# Nanobody substitutions against a Natronoarchaeum DUF7344 protein

The target is a DUF7344 domain-containing protein from Natronoarchaeum.

Target sequence: MNDDHPGGETEERTGNRRSAVSKSCAFGHLSSQRRRRLLWLVRQHGRISLPDAAEEVAVAEADVEITELDPEDVRDIYMMLYHSDVPRLASDDVVVYNQERDMIAPGENFQSVAEVLVQHFDEA

Starting nanobody, numbered sequentially along the chain: EVQLQASGGGLVQAGGSLRLSCAASGSSLSDYSVAWYRQSPGKERELVAKSSETIKRYADSVKGRFTISNDAAKNTVDLQMNSLKPEDTAVYYCNALPYSAYKTGDFDASVWGQGTQVTVSS

Structure prediction before any mutation:
């Protein structure tokens, strides 16, 4: 499979299709506001701990100050990130999750998904 | 369990600076999110600054004037307070929340230090 369809040449590497994240696949990942918020945080910080990401997502979802957050909401968001969103993004190498440090960082395919994110979605 | 000791408070004139320090024993603060709160008479305790592994947050009223910093070697989290105003007068407290609390949901596992008084005269 040869190209990314935007007309420019993207050298699809390697591995098991390391640069194989198509626009369709990217939009799949980006269909969730929570995943979009997570990816904006990774882009902004380069690396972010999952607890920090959960708090930032909770602030954005509730539109309140961090001191007003319900701890159960933060825990629920942490669990959704941990059990669903992070694994889904990691399965396509969009992010890399370090279990020992509970840290998320850009994966091999992060840039291609982030380009779609920036071009088609608002921050936050 | 971690134990916290806040220090560095005192009397300072408006426009002056103070540096508060939250020293920990019993555990490394690298496993904790650490925050500074303050409480003025008749008011509820409010967040001033929060430091975690990747993010630092500040109350709007102190942005640009206060800086939170971590020193892993000293096992402290400091609050540098510049351009102090009479409105900053309060008892300042540090608080540590273990990162493990996010998995267990036990946010009551946070620990408070004793307060240190900051008084800013006009």
């Amino acid at each position: 499979m040869n190209d990314d369809h935007p007309g420019g040449e993207t050298e699809e590497r390697t591995g098991n299709r390391r640069s194989a994240v198509s626009k369709s696949c990217a939009f799949g990942h980006l269909s969730s506001q929570r995943r979009r918020r997570l990816l904006w945080l990774v882009r902004q910080h380069g690396r972010i701990s999952l607890p920090d990401a959960a708090e930032e997502v909770a602030v954005a979802e509730a539109d309140v100050e961090i001191t007003e957050l319900d701890p159960e909401d933060v825990r629920d968001i942490y669990m959704m990130l941990y059990h669903s969103d992070v694994p889904r993004l990691a399965s396509d190498d969009v992010v890399v999750y370090n279990q020992e440090r509970d840290m998320i960082a850009p994966g091999e395919n992060f840039q291609s998904v982030a380009e779609v994110l920036v071009q088609h979605f608002d921050e936050a | 369990e971690v134990q916290l000791q806040a220090s560095g408070g005192g009397l300072v004139q408006a426009g002056g600076s103070l540096r508060l320090s939250c020293a920990a024993s019993g555990s490394s603060l690298s496993d904790y999110s650490v925050a500074w709160y303050r409480q003025s008479p008749g008011k509820e305790r409010e967040l001033v600054a929060k430091s975690s592994e990747t993010i630092k947050r500040y109350a709007d009223s102190v942005k640009g004037r206060f800086t939170i910093s971590n020193d892993a070697a000293k096992n402290t989290v400091d609050l540098q307070m510049n351009s102090l105003k009479p409105e900053d007068t309060a008892v300042y407290y540090c608080n540590a929340l273990p990162y493990s609390a996010y998995k267990t949901g036990d946010f009551d596992a946070s620990v408070w230090g004793q307060g240190t008084q900051v008084t800013v005269s006009s």

The structures and outcomes below are all model-based predictions, untested by experiment.

## Mutant 1

With Arg57Ile, Tyr102Phe and Phe107Asn in place, the target is predicted to be engaged far worse than by the starting sequence, our initial working design. No reliable pose emerges.

In the working design, Arg57 of CDR2 forms a salt bridge with target Glu56. In CDR3, Tyr102 hydrogen-bonds to target Glu55 and packs against Pro51, Val74 and Tyr78, while Phe107 covers target Pro71 and Val74. The substitutions remove a charge, a hydroxyl and a nonpolar ring together, so their costs cannot be separated.

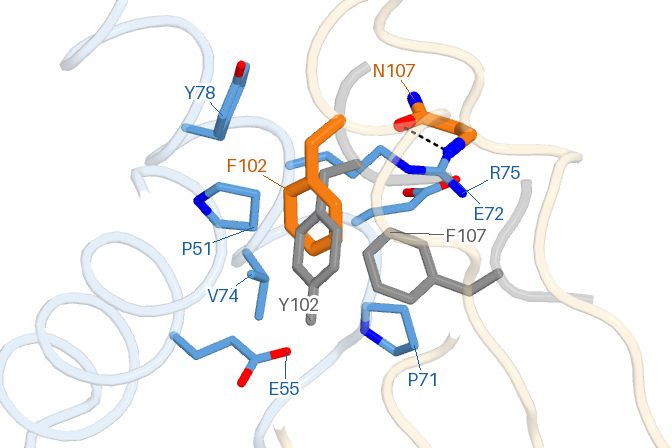
Tyr102Phe and Phe107Asn near target Glu55, Pro71, Val74 and Tyr78, with old side chains gray, new ones orange and target residues blue. In every panel, a dashed line is a polar contact in that particular model; the text counts only contacts that most of the models share.

## Mutant 2

For Ser52Asn, Thr54Glu and Arg57Ile, the predicted binding outcome is a large loss against the working design, with no trustworthy placement.

The binder's Ser52 and Thr54 both hydrogen-bond to target Asp52, and Thr54 also bonds to the backbone of target Ser49. Glutamate at 54 would bring negative charge toward that aspartate, a plausible penalty on top of losing the Arg57 salt bridge.

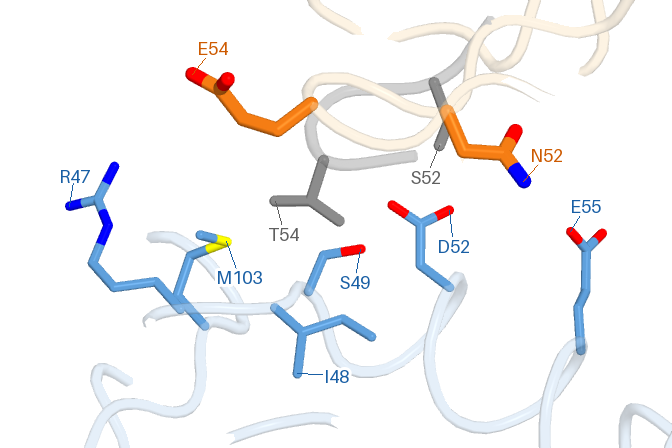
Thr54Glu and Ser52Asn, laid onto the earlier pose, near target Ile48, Ser49 and Asp52.

## Mutant 3

Model output for Lys103Pro, Asp106Asn, Asp108Gly and Ser110Gly shows greatly improved binding over the working design. All four CDR3 substitutions are carried forward.

The contacts do not explain the gain. Pro103 rests against target Tyr78 as the lysine did, and the other positions have no consistent target contact before or after. Proline restricts a backbone and glycine frees it, so the loop may adopt its bound shape more readily. Removing two aspartates may also suit this acidic target.

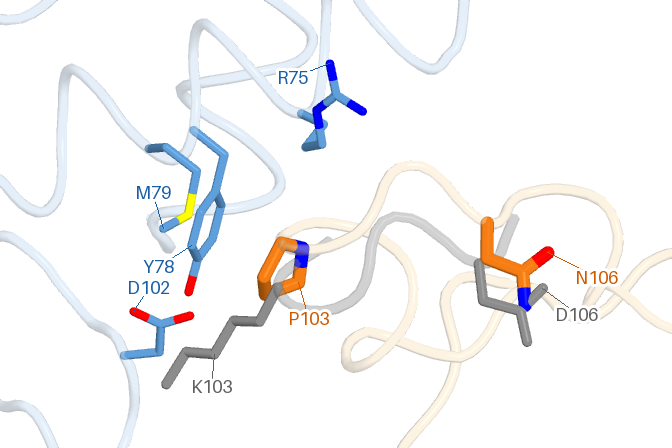
Lys103Pro and Asp106Asn, with target Arg75, Tyr78 and Met79.

## Mutant 4

The computed ranking places Thr54Val, Tyr99Arg, Tyr102Arg and Phe107Pro far below the working design, and the pose shifts.

Valine resembles threonine but lacks its hydroxyl, and Val54 trades the hydrogen bonds for packing on target His45. Arg99 only grazes target Pro51, where Tyr99 packed. Arg102 keeps only target Tyr78, and Pro107 scarcely reaches target Pro71. Losing three aromatic rings probably leaves this largely nonpolar surface poorly covered.

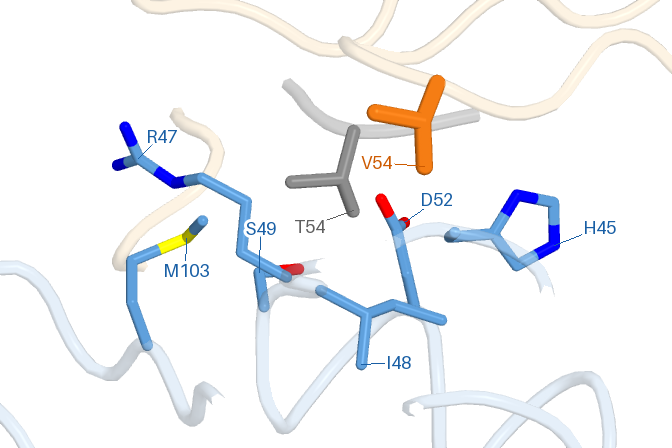
Thr54Val near target His45, Ile48, Ser49 and Asp52.

## Mutant 5

Ser52Asn, Tyr102Leu and Thr104Ser seem, in the model, to diminish affinity sharply relative to the working design. The binder cannot be placed with confidence.

Thr104 only brushes target Arg75, so suspicion falls on the other positions. Leucine cannot reproduce the Tyr102 hydrogen bond to target Glu55, and asparagine may be too long to take over from Ser52 at target Asp52.

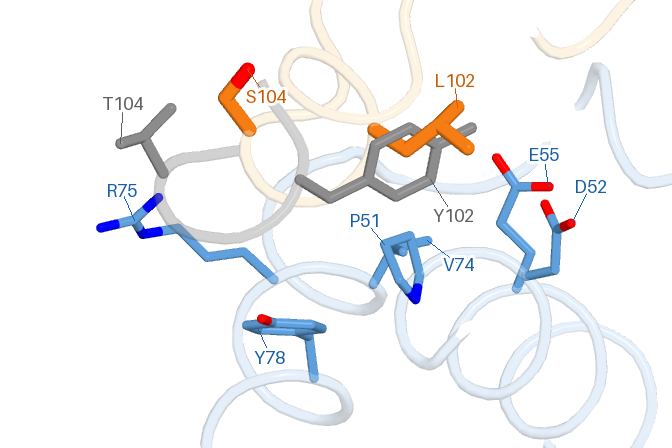
Tyr102Leu and Thr104Ser near target Glu55, Val74, Arg75 and Tyr78.

## Mutant 6

After Arg57Ala, Tyr99Ile, Tyr102Arg and Gly105Asn, the binder is expected to hold the target far more loosely than the working design does. Its pose is uncertain.

Alanine cannot form a salt bridge with target Glu56, and both tyrosines that pack on target Pro51 are gone. Aromatic faces stack well against proline rings, an arrangement that branched isoleucine and flexible arginine may fail to imitate.

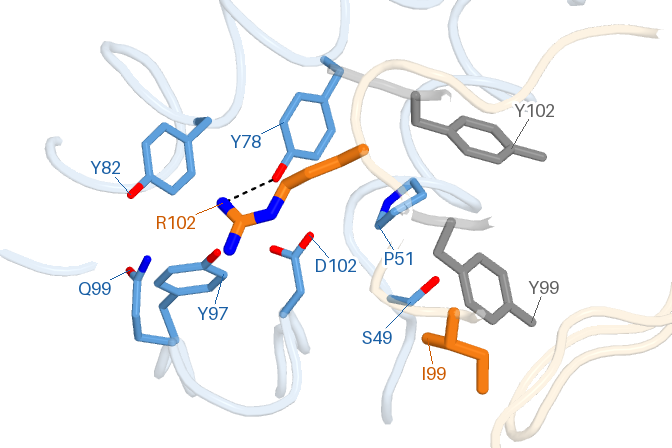
Tyr102Arg and Tyr99Ile near target Ser49, Pro51 and Tyr78.

## Mutant 7

With Ser52Lys, Thr54Val, Arg57Tyr and Gly105Trp in place, predicted engagement is much poorer than for the working design, and no dependable pose is found.

Lysine might seem a natural partner for target Asp52, but this mutant removes both small hydroxyls that bond to it. Tryptophan also adds bulk where Gly105 just skims target Pro71 and Arg75. Crowding is possible, though unconfirmed without a pose.

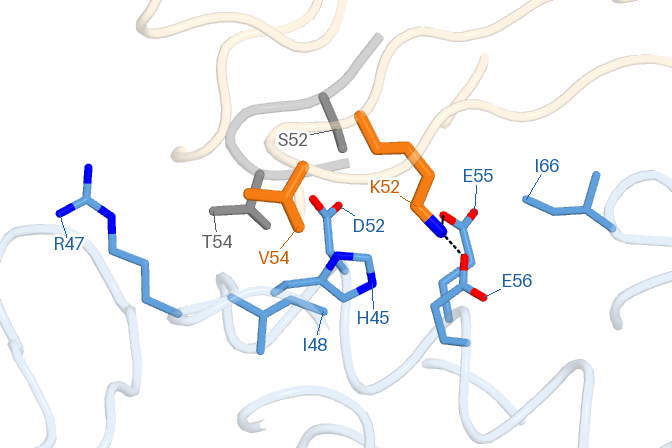
Thr54Val and Ser52Lys near target His45, Ile48, Asp52 and Glu55.

## Mutant 8

For Asp31Gly, Ile55Tyr and Arg57Trp, the predicted binding outcome is a gain over the working design. All three substitutions are carried forward.

Like the isoleucine, Tyr55 packs against target His45, Ile48, Asp52 and Glu56. It loses a backbone hydrogen bond to Asp52 but gains a hydrogen bond to Glu56. Trp57 gives up the salt bridge to that glutamate while still packing on target Ile66. Position 31, in CDR1, has no steady contact either way.

The neighbors adjust too. Binder Lys50 gains a salt bridge with target Asp52, and binder Glu53 gains one with target Arg47. Thr54 leaves target Ile48 and Ser49 and now bonds to the backbone of His45 and Arg47. The benefit may come from this whole rearrangement.

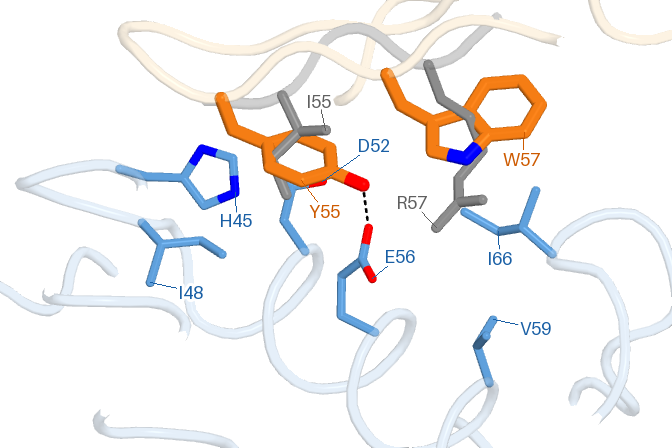
Ile55Tyr and Arg57Trp near target His45, Ile48, Glu56 and Ile66.

## Mutant 9

Model output for Ser30Thr, Tyr55Met and Phe107Met shows severely impaired binding compared with the working design.

Met55 packs on the same target residues as tyrosine but loses the hydrogen bond to Glu56, and binder Lys50 loses its bridge to Asp52. Met107 retains target Pro71 but not Val74, while Thr30 gives up a marginal contact with target Arg101. Methionine may supply nonpolar bulk without the fit of a ring.

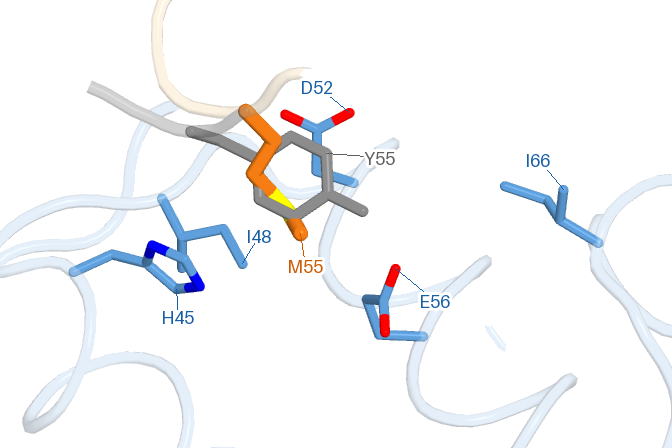
Tyr55Met near target His45, Ile48, Asp52 and Glu56.

## Mutant 10

The computed ranking puts Trp57Glu, Tyr99Phe and Tyr102Leu far beneath the working design, without a convincing pose.

Glutamate replaces the ring packed on target Ile66 and could be repelled by nearby Glu56. Tyr99, which now lies against target Ser49, Pro51 and Asp102, loses its hydroxyl, and position 102 again loses its means of bonding to target Glu55.

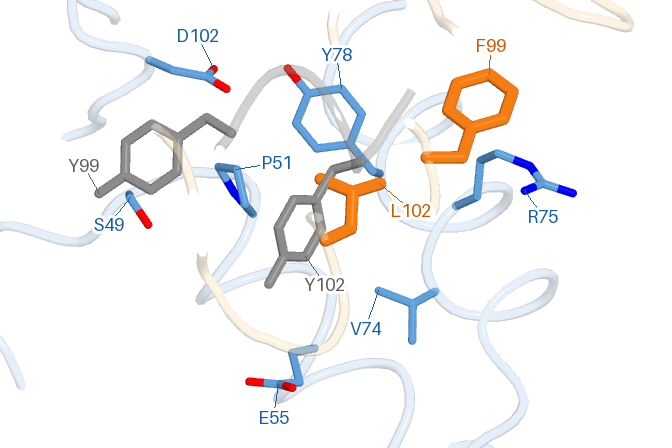
Tyr102Leu and Tyr99Phe near target Ser49, Pro51, Glu55 and Tyr78.

## Mutant 11

Ser52Asp, Glu53Ile, Tyr55His and Gly105Lys appear to cut predicted affinity steeply from that of the working design. No bound arrangement is well supported.

Electrostatics offers a likely reason. The new aspartate would face target Asp52, and isoleucine cannot keep Glu53's salt bridges with target Arg47 and Arg101. Histidine also shortens the reach toward target Glu56, while Lys105 could approach the like-charged target Arg75.

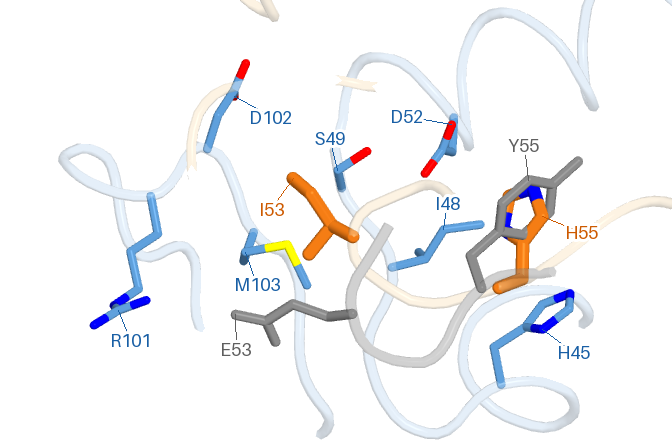
Tyr55His and Glu53Ile, laid onto the earlier pose, near target His45, Ile48, Arg101 and Met103.

## Mutant 12

After Ser33Gln, Thr54Asp and Tyr55Lys, the modelled hold on the target is much looser than the working design's, and the pose is unresolved.

Thr54 bonds to the target backbone at His45 and Arg47, where aspartate, unable to donate a side-chain hydrogen bond, may be a poor replacement. Lys55 could complement the nearby acids but lacks tyrosine's broad packing face. Gln33 enlarges a residue that only grazed target Asp52.

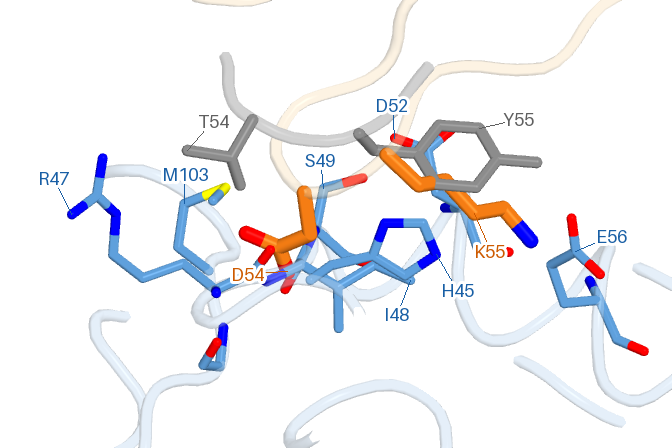
Tyr55Lys and Thr54Asp, laid onto the earlier pose, near target His45, Arg47, Asp52 and Glu56.

## Mutant 13

With Ser52Arg, Tyr102Leu, Pro103Ile and Gly105Ser in place, the target is predicted to be engaged far less well than by the working design.

Arg52 does form a salt bridge with target Asp52 and a hydrogen bond to Ser49. However, Leu102 keeps only target Pro51, Ile103 moves from target Tyr78 to Glu55, Ser105 has no steady contact, and Tyr99 loses its packing. The new ion pair apparently cannot offset the disruption of CDR3.

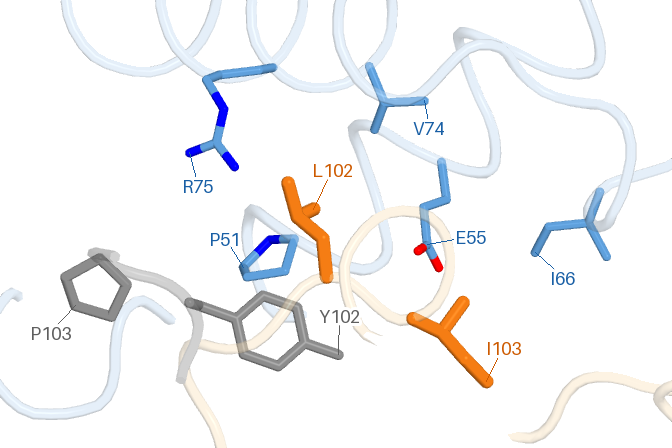
Tyr102Leu and Pro103Ile, with the old binder laid onto the new pose, near target Pro51, Glu55 and Val74.

## Mutant 14

For Tyr55Phe, Tyr102Trp and Phe107Tyr, the computed binding outcome is a large loss relative to the working design.

Every ring stays aromatic, and Trp102 keeps the tyrosine's packing partners and its hydrogen bond to target Glu55. Yet Phe55 cannot bond to target Glu56, and Tyr107 moves from target Pro71 and Val74 to Ile66 and Thr67, bonding to Glu55. Tyr99 loses its packing as well. Exact ring size and hydroxyl placement seem to matter.

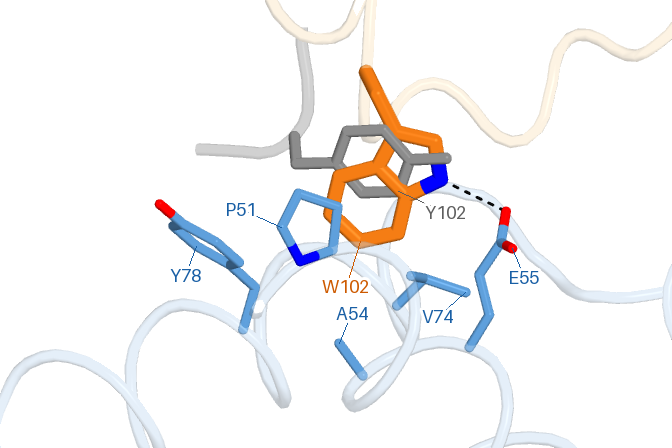
Tyr102Trp near target Pro51, Glu55, Val74 and Tyr78.

## Mutant 15

Model output for Glu53Arg, Tyr55Ile, Trp57Arg and Asn106Asp shows weaker binding than the working design's.

The last three restore starting residues. Arg57 regains its salt bridge with target Glu56, but the bond from Tyr55 to that residue disappears, as does the bridge from Lys50 to target Asp52. Asp106 makes no steady contact. Arg53 bonds to the backbone of target Arg101 but forfeits the salt bridges with Arg47 and Arg101. The result is consistent with mutant 8, though the charge reversal could also account for it.

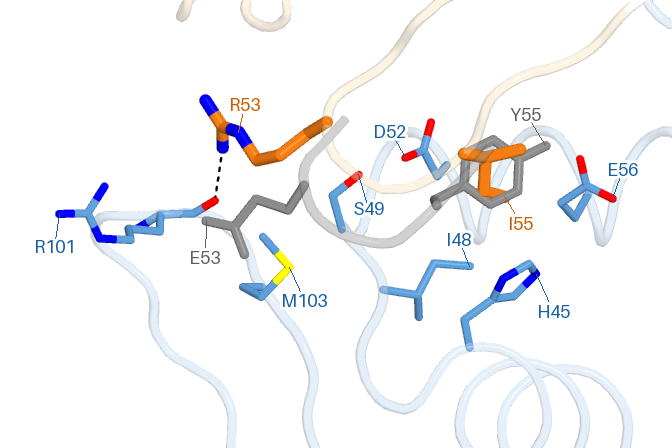
Tyr55Ile and Glu53Arg near target His45, Ile48, Glu56 and Arg101.

## Mutant 16

The computed ranking sets Tyr99Phe, Pro103Glu and Gly105Ser below the working design.

Phe99 keeps target Ser49 and Pro51 but loses Asp102. Glu103 still packs on target Tyr78, and Ser105 even adds a hydrogen bond to the backbone of target Pro71. These contacts explain the decline only partly; replacing proline and glycine may also disturb the loop's shape.

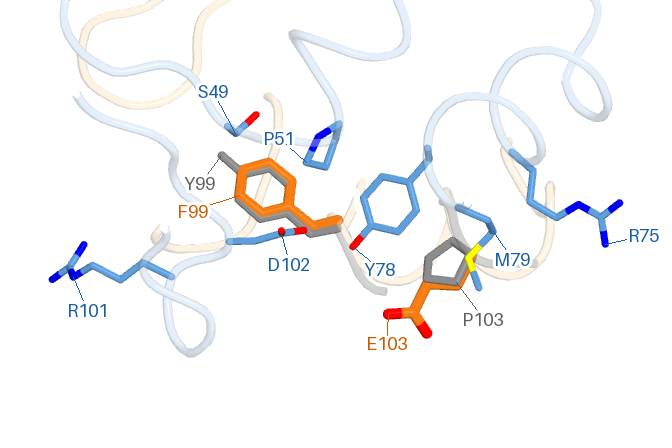
Tyr99Phe and Pro103Glu near target Ser49, Pro51, Tyr78 and Asp102.

## Mutant 17

Ser30Phe, Tyr99Ser, Tyr102Val and Phe107Leu seem to lower modelled affinity greatly compared with the working design.

Phe30 gains packing on target Arg101, but Ser99 and Val102 make only glancing contacts, and Leu107 has no stable partner. The smaller side chains probably cannot span the surface from target Pro51 to Val74 and Tyr78.

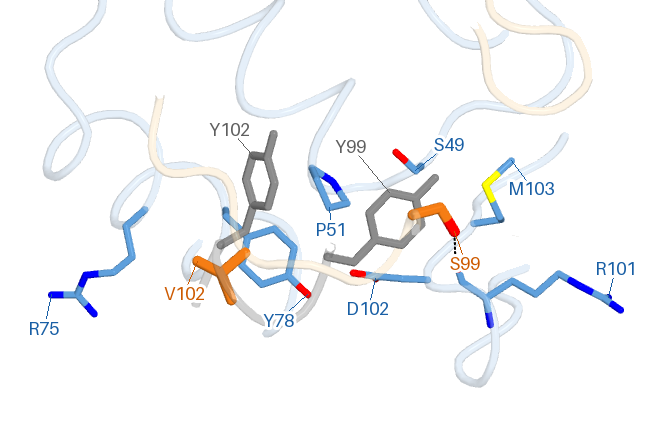
Tyr102Val and Tyr99Ser near target Ser49, Pro51, Arg75 and Tyr78.

## The resulting design

The best design is mutant 8, which combines Asp31Gly, Ile55Tyr and Arg57Trp with Lys103Pro, Asp106Asn, Asp108Gly and Ser110Gly. Its predicted binding is far better than the starting nanobody's, and its interface is modelled with confidence.

Final sequence: EVQLQASGGGLVQAGGSLRLSCAASGSSLSGYSVAWYRQSPGKERELVAKSSETYKWYADSVKGRFTISNDAAKNTVDLQMNSLKPEDTAVYYCNALPYSAYPTGNFGAGVWGQGTQVTVSS

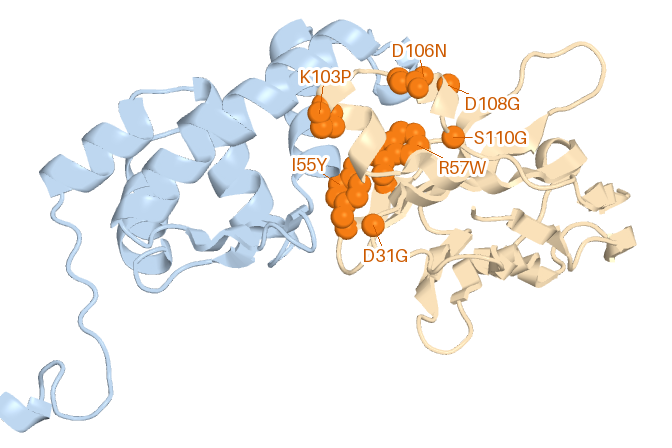
The final complex, with the target pale blue, the binder pale orange and side chains that differ from the start as orange spheres.

## What the target wants from a binder

No substitution was tried alone, so these preferences are inferred from combinations.

In and around CDR2, the predictions favor matched charges and small hydroxyls: Lys50 for target Asp52 and Glu55, Glu53 for target Arg47 and Arg101, Ser52 for target Asp52, and Thr54 for the nearby target backbone. They also favor Tyr55, which packs on target His45 and Ile48 and bonds to Glu56, together with Trp57 against target Ile66.

In CDR3, they favor Tyr99 and Tyr102 around target Pro51, with Tyr102 bonding to target Glu55, and Phe107 over target Pro71 and Val74. Pro103 against target Tyr78 is favored in company with Asn106, Gly108 and Gly110.

The predictions argue against acids at binder positions 52, 54 and 57, larger residues at 52 and 105, and replacing the CDR3 rings, even with similar ones. Every mutant that alters Tyr102 is predicted to bind far worse, and an attractive new contact is a poor guide when existing packing is lost.